Designing a nanobody against gamma-glutamylcyclotransferase

Target, gamma-glutamylcyclotransferase from Alphaproteobacteria: MANSTMANSTILYFAYGSNMLLQRLIDRCPSARALGVAVAYCHYISFGLAGRDGSGKAVIIKSQDRDDCVFGVLFELAESELMDLDRFEIKYKRNDKFEVVMDGQNHLTTTYYVPKADIEIGLLPMDWYRDICVAGARQHGLDADYIAELEALIVRQDPDNAGHKYLQNLSIESL

Starting nanobody, numbered sequentially along its chain: QVQLQESGGGLVQAGGSLRLSCAASGNTSSIKEMGWYRQAPGKEREFVAAINIVGNTAYADSVKGRFTISRDNAKNTVYLQMNSLKPEDTAVYYCASVNERYWGQGTQVTVSS

Predicted starting complex, target first:
């Protein structure tokens, strides 16, 4: 067990949407472990990927505005689980050389994006999807002003309140 | 902080036209996408049209071919040109920063038959 290299190799995964919530990510990738808050500079977030219910899912977009940034969580997970993550992110494309900064250090990470041509305009996130993103952001202590912006997003109301039930059923070890 | 101000609503006969404006002020560089939504009495707010900072647009099926959204970046203003208006277009129209928390106060559009 000491300095053994018998463990599977790992990758760095940058989550900026609903996968910031550890319990949600662990349900998909059991080896996931949070390393800390990371920042993608010169990017902004849009909700331009349509879900099955017509609501918007988070998409990271490169910006020419140097003041734009996206906060997220940097995770470590087993490389063998990357195919499982791909399956849950089927409408996204994977980028394995995505630059983020954590603790003043640049890291090349895996993240998911949508090609510019596939980004939809005018979509709103569902209330439960926004709430999952907020829960993840709070869990890891993202910047307070950034969290407030997530909380204030214009959202669609889920008429069946099904997403609220999802959050109630999640097991969250620490908050 | 961003403030959005709609104008251009009013009463118009069916088949007529109206042009709505939405002027943005404050930290306008933070606005990546703007849109128009509408709400008729007793109905839920519905999407009408949106435009992003590079000029890509989207429209609800019910308004395609009749409404045109455009953006004047120099004036930080978004326009909704509404042609061939129908009584069912009657609603309060709201301008919104779609990816942010800002809404305008709304402007009434009434289309008489």
């Amino acid at each position: 067990m000491a300095n053994s290299t018998m463990a599977n190799s790992t990758i760095l995964y940058f989550a900026y949407g609903s996968n910031m919530l550890l319990q949600r990510l662990i349900d998909r990738c059991p080896s996931a472990r949070a390393l800390g808050v990371a920042v993608a500079y010169c990017h902004y977030i849009s909700f331009g990927l349509a879900g099955r219910d017509g609501s918007g899912k988070a998409v990271i977009i490169k910006s020419q505005d140097r003041d734009d940034c996206v906060f997220g969580v940097l995770f470590e997970l087993a490389e063998s689980e990357l195919m499982d993550l791909d399956r849950f992110e089927i409408k996204y494309k994977r980028n394995d050389k995505f630059e983020v900064v954590m603790d003043g250090q640049n890291h090349l990470t895996t993240t998911y994006y949508v090609p510019k041509a596939d980004i939809e305009i005018g979509l709103l996130p569902m209330d439960w999807y926004r709430d999952i993103c907020v829960a993840g952001a709070r869990q890891h202590g993202l910047d307070a002003d950034y969290i407030a912006e997530l909380e204030a997003l214009i959202v669609r109301q889920d008429p069946d309140n099904a997403g609220h039930k999802y959050l109630q059923n999640l097991s969250i070890e620490s908050l | 902080q961003v403030q959005l101000q709609e104008s251009g609503g009013g009463l118009v006969q069916a088949g007529g036209s109206l042009r709505l404006s939405c002027a943005a002020s404050g930290n306008t560089s933070s606005i990546k996408e703007m849109g128009w939504y509408r709400q008729a009495p007793g109905k839920e707010r519905e999407f009408v049209a949106a435009i992003n900072i590079v000029g890509n647009t989207a429209y609800a099926d019910s308004v395609k071919g009749r409404f045109t959204i455009s953006r004047d970046n120099a004036k930080n203003t978004v326009y909704l040109q509404m042609n061939s208006l129908k009584p069912e277009d009657t609603a309060v129209y709201y301008c919104a920063s779609v990816n942010e928390r800002y809404w305008g106060q709304g402007t009434q559009v009434t289309v008489s038959s």

All structures and binding effects described here were predicted by computation, and none was measured.

1. Leucine in place of the nanobody's Glu33, in CDR1, was predicted to impair binding, so the starting design remained the parent sequence. The glutamate had rested against target Ile121 and hydrogen-bonded to the backbone of target Gly122. With leucine, the nanobody could not be placed reliably on the target. Leucine offers a nonpolar surface but no side-chain hydrogen bond, which suggests that the polar contact mattered.

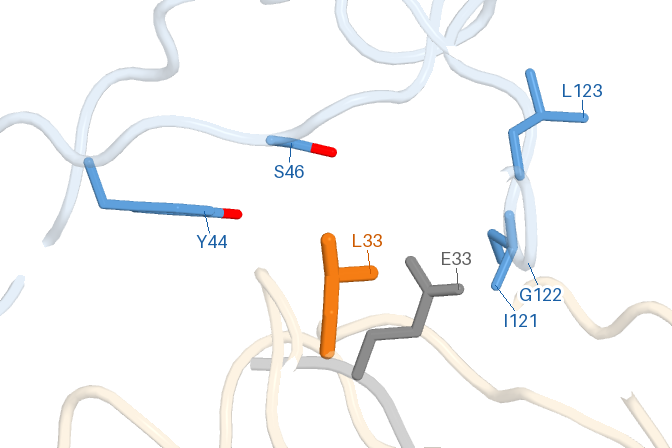
Leucine (orange) in place of Glu33 (gray), with target residues including Ile121, Gly122 and Leu123 in blue. In every panel, a dashed line is a polar contact in that particular model; the discussion ignores those that don't recur across predictions.

2. With glycine in place of Val98, in CDR3, the variant came out behind in the prediction and was dropped. Valine had only grazed target Leu123, Leu124 and Ile154, yet without it the binding orientation became uncertain. Such light contacts hardly explain the loss, although glycine's flexibility may have loosened the loop.

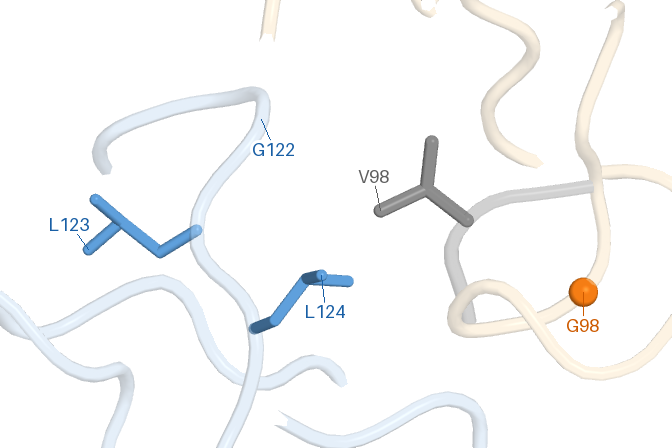
Glycine in place of Val98, overlaid on the parent's pose near target Gly122, Leu123 and Leu124.

3. Tyrosine in place of Ala96, in CDR3, was predicted to improve binding and entered the parent sequence. Alanine had scarcely reached target Ile154, whereas the aromatic ring lay against target Leu124. In the nanobody framework, Tyr37 gained a hydrogen bond to the backbone of target Gly122, and Trp103 also met target Leu124. The larger side chain probably filled space beside this hydrophobic part of the target loop.

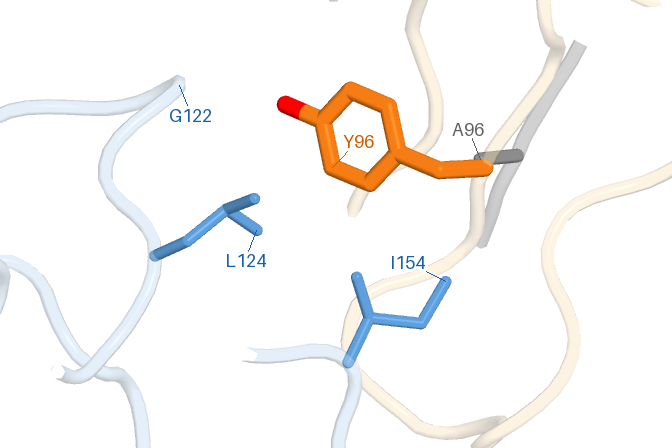
Tyrosine in place of Ala96, with target Gly122, Leu124 and Ile154.

4. Valine in place of Thr28, tyrosine in place of both Lys32 and Glu33, and glycine in place of Ala58 were together predicted to diminish binding greatly. None was kept, and no convincing bound arrangement emerged. In CDR1, Thr28 had made no lasting contact, but Lys32 had leaned on target Tyr44 and formed a salt bridge with target Asp68, while Glu33 had bonded to the target backbone. Ala58, in CDR2, had touched target Ile121. Exchanging two charged contact residues for bulky rings is a plausible cause, though no substitution was isolated.

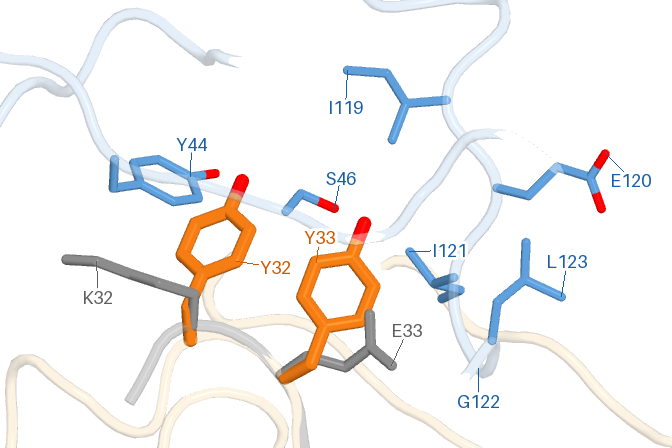
Tyrosines in place of Lys32 and Glu33, overlaid on the parent's pose near target Tyr44, Ile121 and Gly122.

5. Serine in place of Thr57, in CDR2, left predicted binding about the same, and the parent sequence stood. Both residues merely brushed target Ile121, so the methyl group that distinguishes them appeared to contribute little.

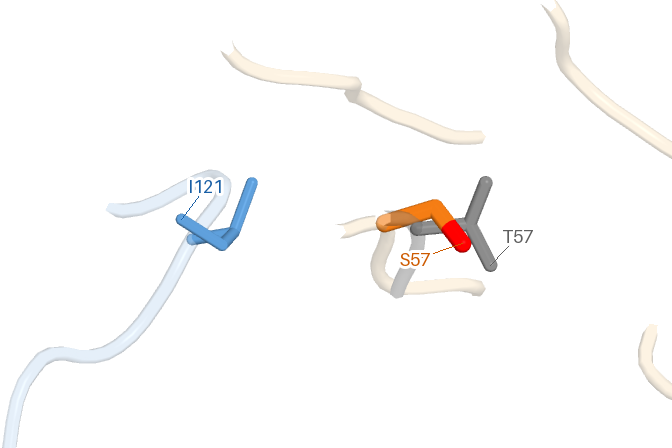
Serine in place of Thr57, beside target Ile121.

6. A CDR3 variant with leucine in place of Val98, arginine in place of Glu100, tyrosine in place of Arg101 and tryptophan in place of Tyr102 came out roughly level in the prediction and was not adopted. Leu98 sat against target Phe47, as valine by now did in the parent. Arg100 formed a salt bridge with target Glu149, where glutamate had only skimmed target Ala152 and Ile154. However, Tyr101 lost the arginine's packing and backbone hydrogen bond with target Ala152, and Trp102 lost the tyrosine's faint contacts. Gains and losses may have cancelled.

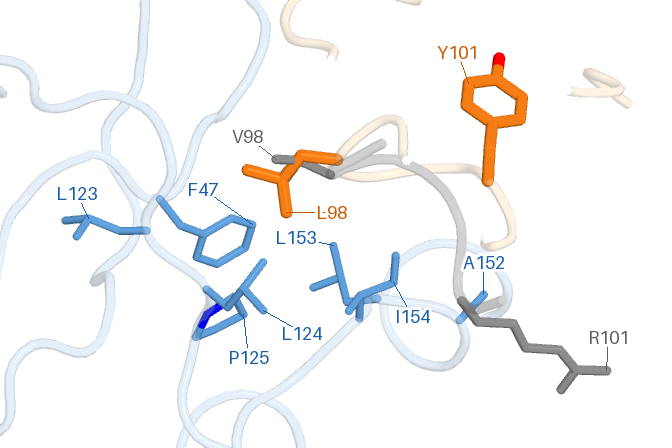
Leucine in place of Val98 and tyrosine in place of Arg101, with target residues including Phe47, Ala152 and Ile154.

7. With valine in place of Thr57 and alanine in place of Glu100, the modelled interface improved, and both joined the parent sequence. Val57 stayed at the fringe of target Ile121, like threonine before it. Ala100 settled against target Ile154, which glutamate had hardly reached. A small nonpolar residue plausibly suited that hydrophobic neighbour better than a carboxylate did, but neither substitution was tested alone.

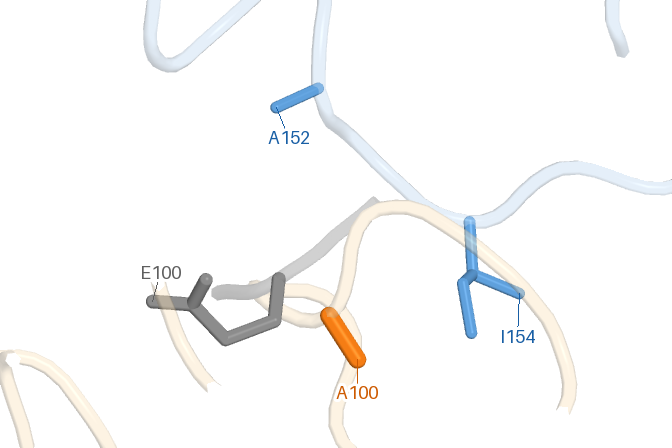
Alanine in place of Glu100, with target Ala152 and Ile154.

8. Arginine in place of Ser29, glycine in place of Ala58, lysine in place of Val98 and glutamate in place of Ala100 were predicted to impair binding severely and were discarded. In the parent, Val98 had nestled among target Phe47, Pro125 and Leu153, with a backbone hydrogen bond to target Ile154. Lys98 instead paired with target Glu149, and Arg29, at a previously unengaged CDR1 position, formed salt bridges with target Asp65 and Asp67. Gly58 barely reached target Ile121, while Glu100 still met target Ile154. The nanobody shifted, gaining CDR2 contacts with target Tyr44, Ile61 and Lys116, but its Glu33 and Tyr37 lost their hydrogen bonds to target Gly122. The new charge pairs apparently could not make up for the disrupted central contacts.

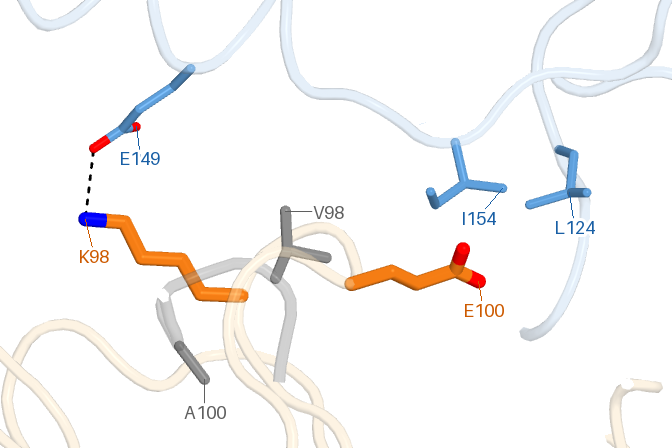
Lysine in place of Val98 and glutamate in place of Ala100, with the parent overlaid on the new pose near target Leu124, Glu149 and Ile154.

9. Given glycine in place of both Val54 and Ala58, alanine in place of Val98 and glutamate in place of Ala100, the modelled interface deteriorated, and the parent sequence was retained. Position 54, in CDR2, made no stable contact either way. Ala98 kept only a light touch on target Leu153, while Gly58 and Glu100 had looser contacts with target Ile121 and Ile154, respectively. Nanobody Asn56 gained contact with target Ile121, but Tyr96 came away from target Leu124. Thinner hydrophobic packing around CDR3 is a likely explanation.

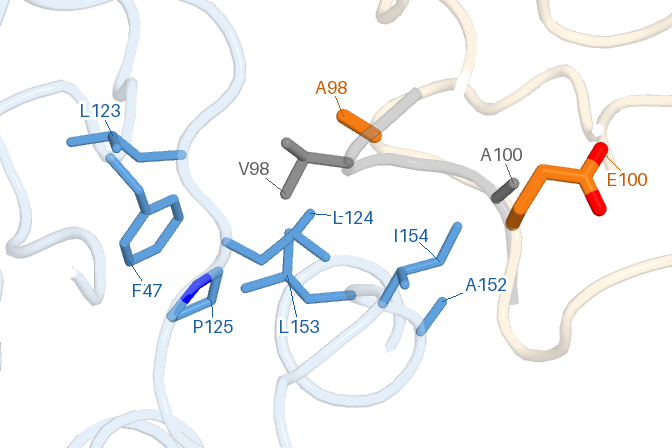
Alanine in place of Val98 and glutamate in place of Ala100, with target residues including Phe47, Pro125, Leu153 and Ile154.

10. A variant with isoleucine in place of Val57, proline in place of Ala58, glutamine in place of Tyr96 and glycine in place of Ala100 came out far behind in the prediction and was set aside. It yielded no dependable model of the complex. Val57 had been marginal, but Tyr96 had covered target Gly122 and Leu124 and hydrogen-bonded to the backbone of the former. Ala58 and Ala100 had touched target Ile121 and Ile154, respectively. Loss of the ring, or the backbone effects of proline and glycine, could have been responsible.

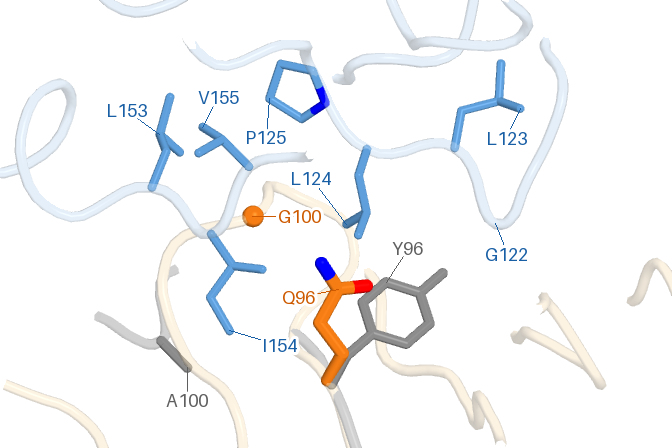
Glutamine in place of Tyr96 and glycine in place of Ala100, overlaid on the parent's pose near target Gly122, Leu124 and Ile154.

11. Proline in place of Ala100 and leucine in place of Tyr102 were predicted to diminish binding sharply, and neither was carried forward. Alanine had pressed on target Ile154 and tyrosine had grazed it, but neither replacement held a contact. The nanobody moved, bringing its Val54 to target Lys116 and its Arg101 to target Ile154. Meanwhile its Tyr37 and Tyr96 left target Leu124, and Tyr37 lost its bond to target Gly122. Proline's restricted backbone may have reshaped CDR3, although the leucine could also have contributed.

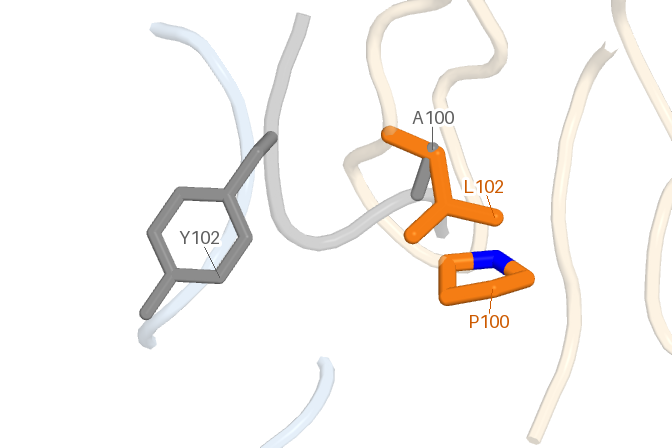
Proline in place of Ala100 and leucine in place of Tyr102, with the parent overlaid on the new pose.

12. Serine in place of Glu33 was predicted to impair binding greatly, so glutamate stayed. As with leucine, no trustworthy placement was found. Serine can form hydrogen bonds, but it was probably too short to lie along target Ile121 and reach the backbone of target Gly122. Together, the two single substitutions suggest that this position needed both length and a polar tip.

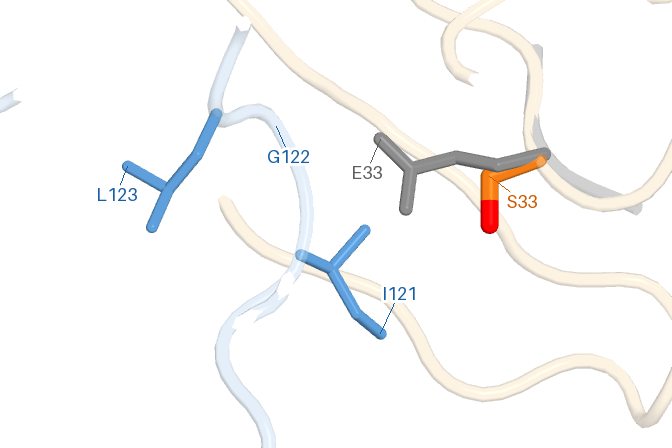
Serine in place of Glu33, overlaid on the parent's pose near target Ile121, Gly122 and Leu123.

13. Valine in place of Ile53, aspartate in place of Val54, leucine in place of Asn56 and proline in place of Arg101 were predicted to boost binding, and all four entered the parent sequence. Of the three CDR2 residues, only Asn56 had touched the target, and only lightly. Now Val53 rested on target Tyr44, while Asp54 hydrogen-bonded to that tyrosine and formed a salt bridge with target Lys116. Leu56 lay against target Lys116, Ile119 and Ile121, and Pro101 preserved the contact with target Ala152. CDR2 seemed to have gained both charge complementarity and hydrophobic contact, though the credit cannot be divided.

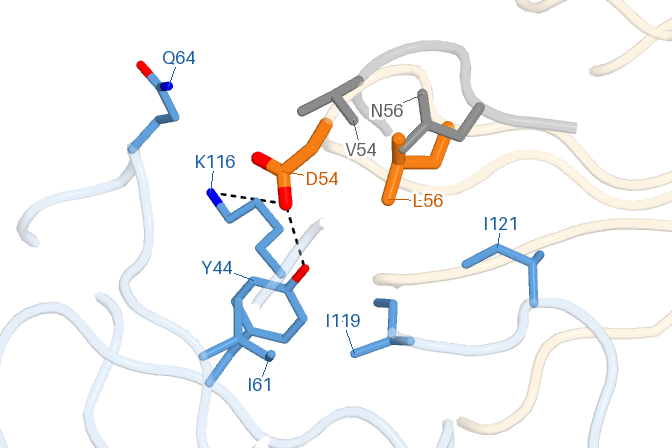
Aspartate in place of Val54 and leucine in place of Asn56, with target residues including Tyr44, Lys116, Ile119 and Ile121.

14. With glycine in place of Ser30 and arginine in place of Asp54, the variant came out behind in the prediction and was dropped. Ser30, in CDR1, had only a faint contact with target Glu149 to lose. Arg54 put a positive charge beside target Lys116, where aspartate had formed a salt bridge, and nanobody positions 53 and 54 both lost hold of target Tyr44. Charge repulsion is the natural inference, although an effect of the glycine cannot be excluded.

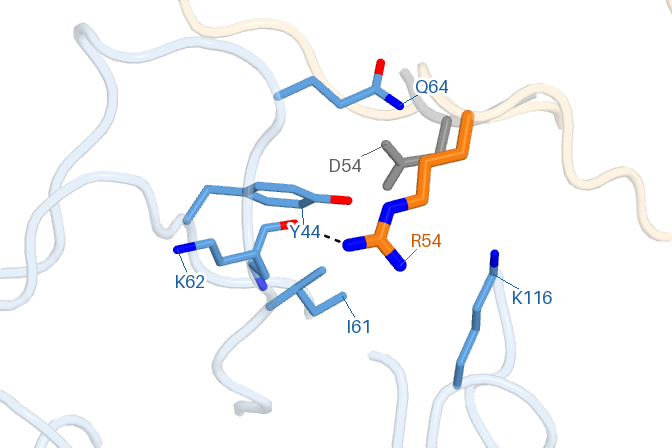
Arginine in place of Asp54, with target residues including Tyr44, Ile61 and Lys116.

15. Glycine in place of Ala58, this time alone, was predicted to improve binding and became part of the parent sequence. Contact with target Ile121 weakened, and nanobody Tyr37 lost its hydrogen bond to target Gly122. In exchange, Ser30 settled against target Glu149 and Tyr96 against target Ile154. The local contacts do not explain the gain, but removing the methyl group may have let the nanobody seat itself differently. The same substitution had appeared in three variants that fell behind, showing how a group's outcome can mislead about one member.

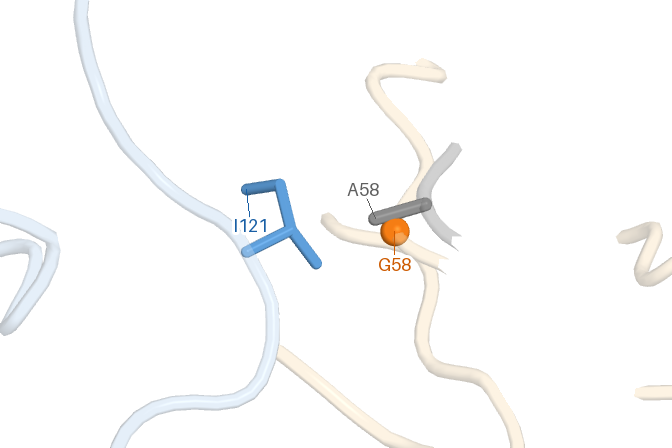
Glycine in place of Ala58, beside target Ile121.

16. With valine in place of Ala50, in CDR2, the modelled interface deteriorated greatly, and alanine was retained. Valine pressed against target Ile121 and Gly122, which alanine had only brushed. Elsewhere, nanobody Ser30, Phe47 and Val53 lost their contacts with target Glu149, Gly122 and Tyr44, respectively. The branched side chain probably acted as a wedge, adding local contact while holding the surrounding surfaces apart.

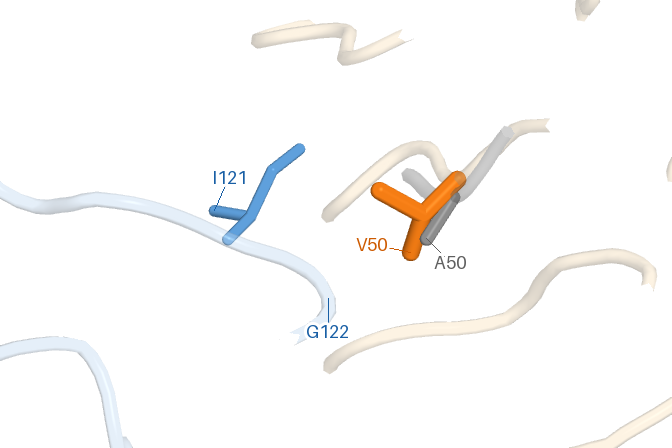
Valine in place of Ala50, with target Ile121 and Gly122.

17. Isoleucine in place of Ser30, glycine in place of Asp54, serine in place of Tyr96 and arginine in place of Pro101 put the variant far behind in the prediction, leaving the parent sequence unchanged. Gly54 gave up the interactions with target Tyr44 and Lys116, and Ser96 those with target Leu124 and Ile154. Ile30 only skimmed target Glu149, while Arg101 still met target Ala152. Nanobody Val98 also lost its packing and backbone bond, and Trp103 came off target Leu124. Shrinking side chains in two separate contact patches probably undermined their neighbours too.

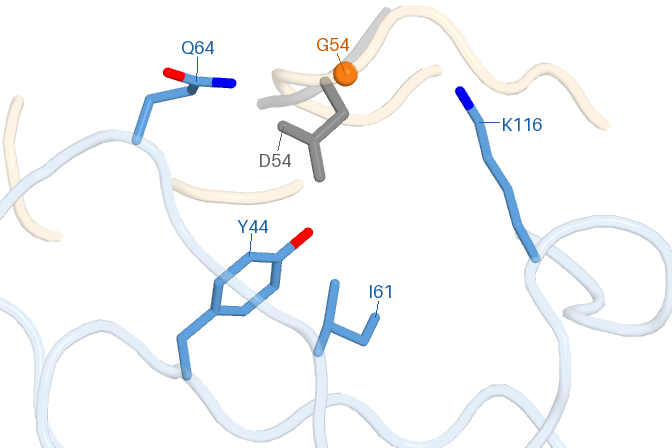
Glycine in place of Asp54, with target Tyr44, Ile61, Gln64 and Lys116.

The best design overall was variant 15, which came out far ahead of the start in the prediction and had a confidently modelled interface. It carried the new residues Val53, Asp54, Leu56, Val57, Gly58, Tyr96, Ala100 and Pro101.

Final nanobody: QVQLQESGGGLVQAGGSLRLSCAASGNTSSIKEMGWYRQAPGKEREFVAAINVDGLVGYADSVKGRFTISRDNAKNTVYLQMNSLKPEDTAVYYCYSVNAPYWGQGTQVTVSS

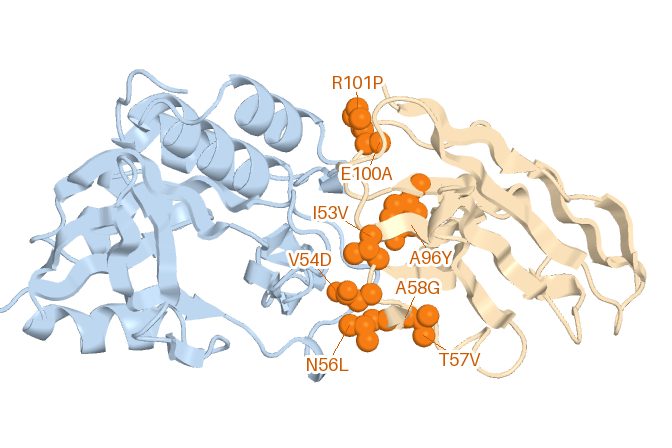
The whole final complex, with the target in pale blue, the nanobody in pale orange and side chains that differ from the start as orange spheres.

For this target, the predictions favored a binder that fitted closely around the target loop from Ile121 to Leu124. That meant a long, polar glutamate at nanobody position 33 to bond with the backbone of target Gly122, with packing from Asn52 and the framework aromatics Tyr37, Phe47 and Trp103. Small residues were preferred nearby, namely alanine at 50 and glycine at 58.

In CDR3, the predictions favored tyrosine at 96 against target Leu124 and Ile154, and an aliphatic side chain such as valine at 98 against target Phe47. Alanine at 100 and proline at 101 were supported only in combination with other substitutions. Around target Tyr44, the favored design matched charges, Lys32 with target Asp68 and Asp54 with target Lys116, and added nonpolar contact through Val53 and Leu56.

The predictions argued against replacing nanobody Glu33, adding bulk at 50 or removing the side chain at 98. With less certainty, since these came in groups, they also disfavored positive charge at 54 or 98, smaller polar residues at 96, and proline or glycine at 100.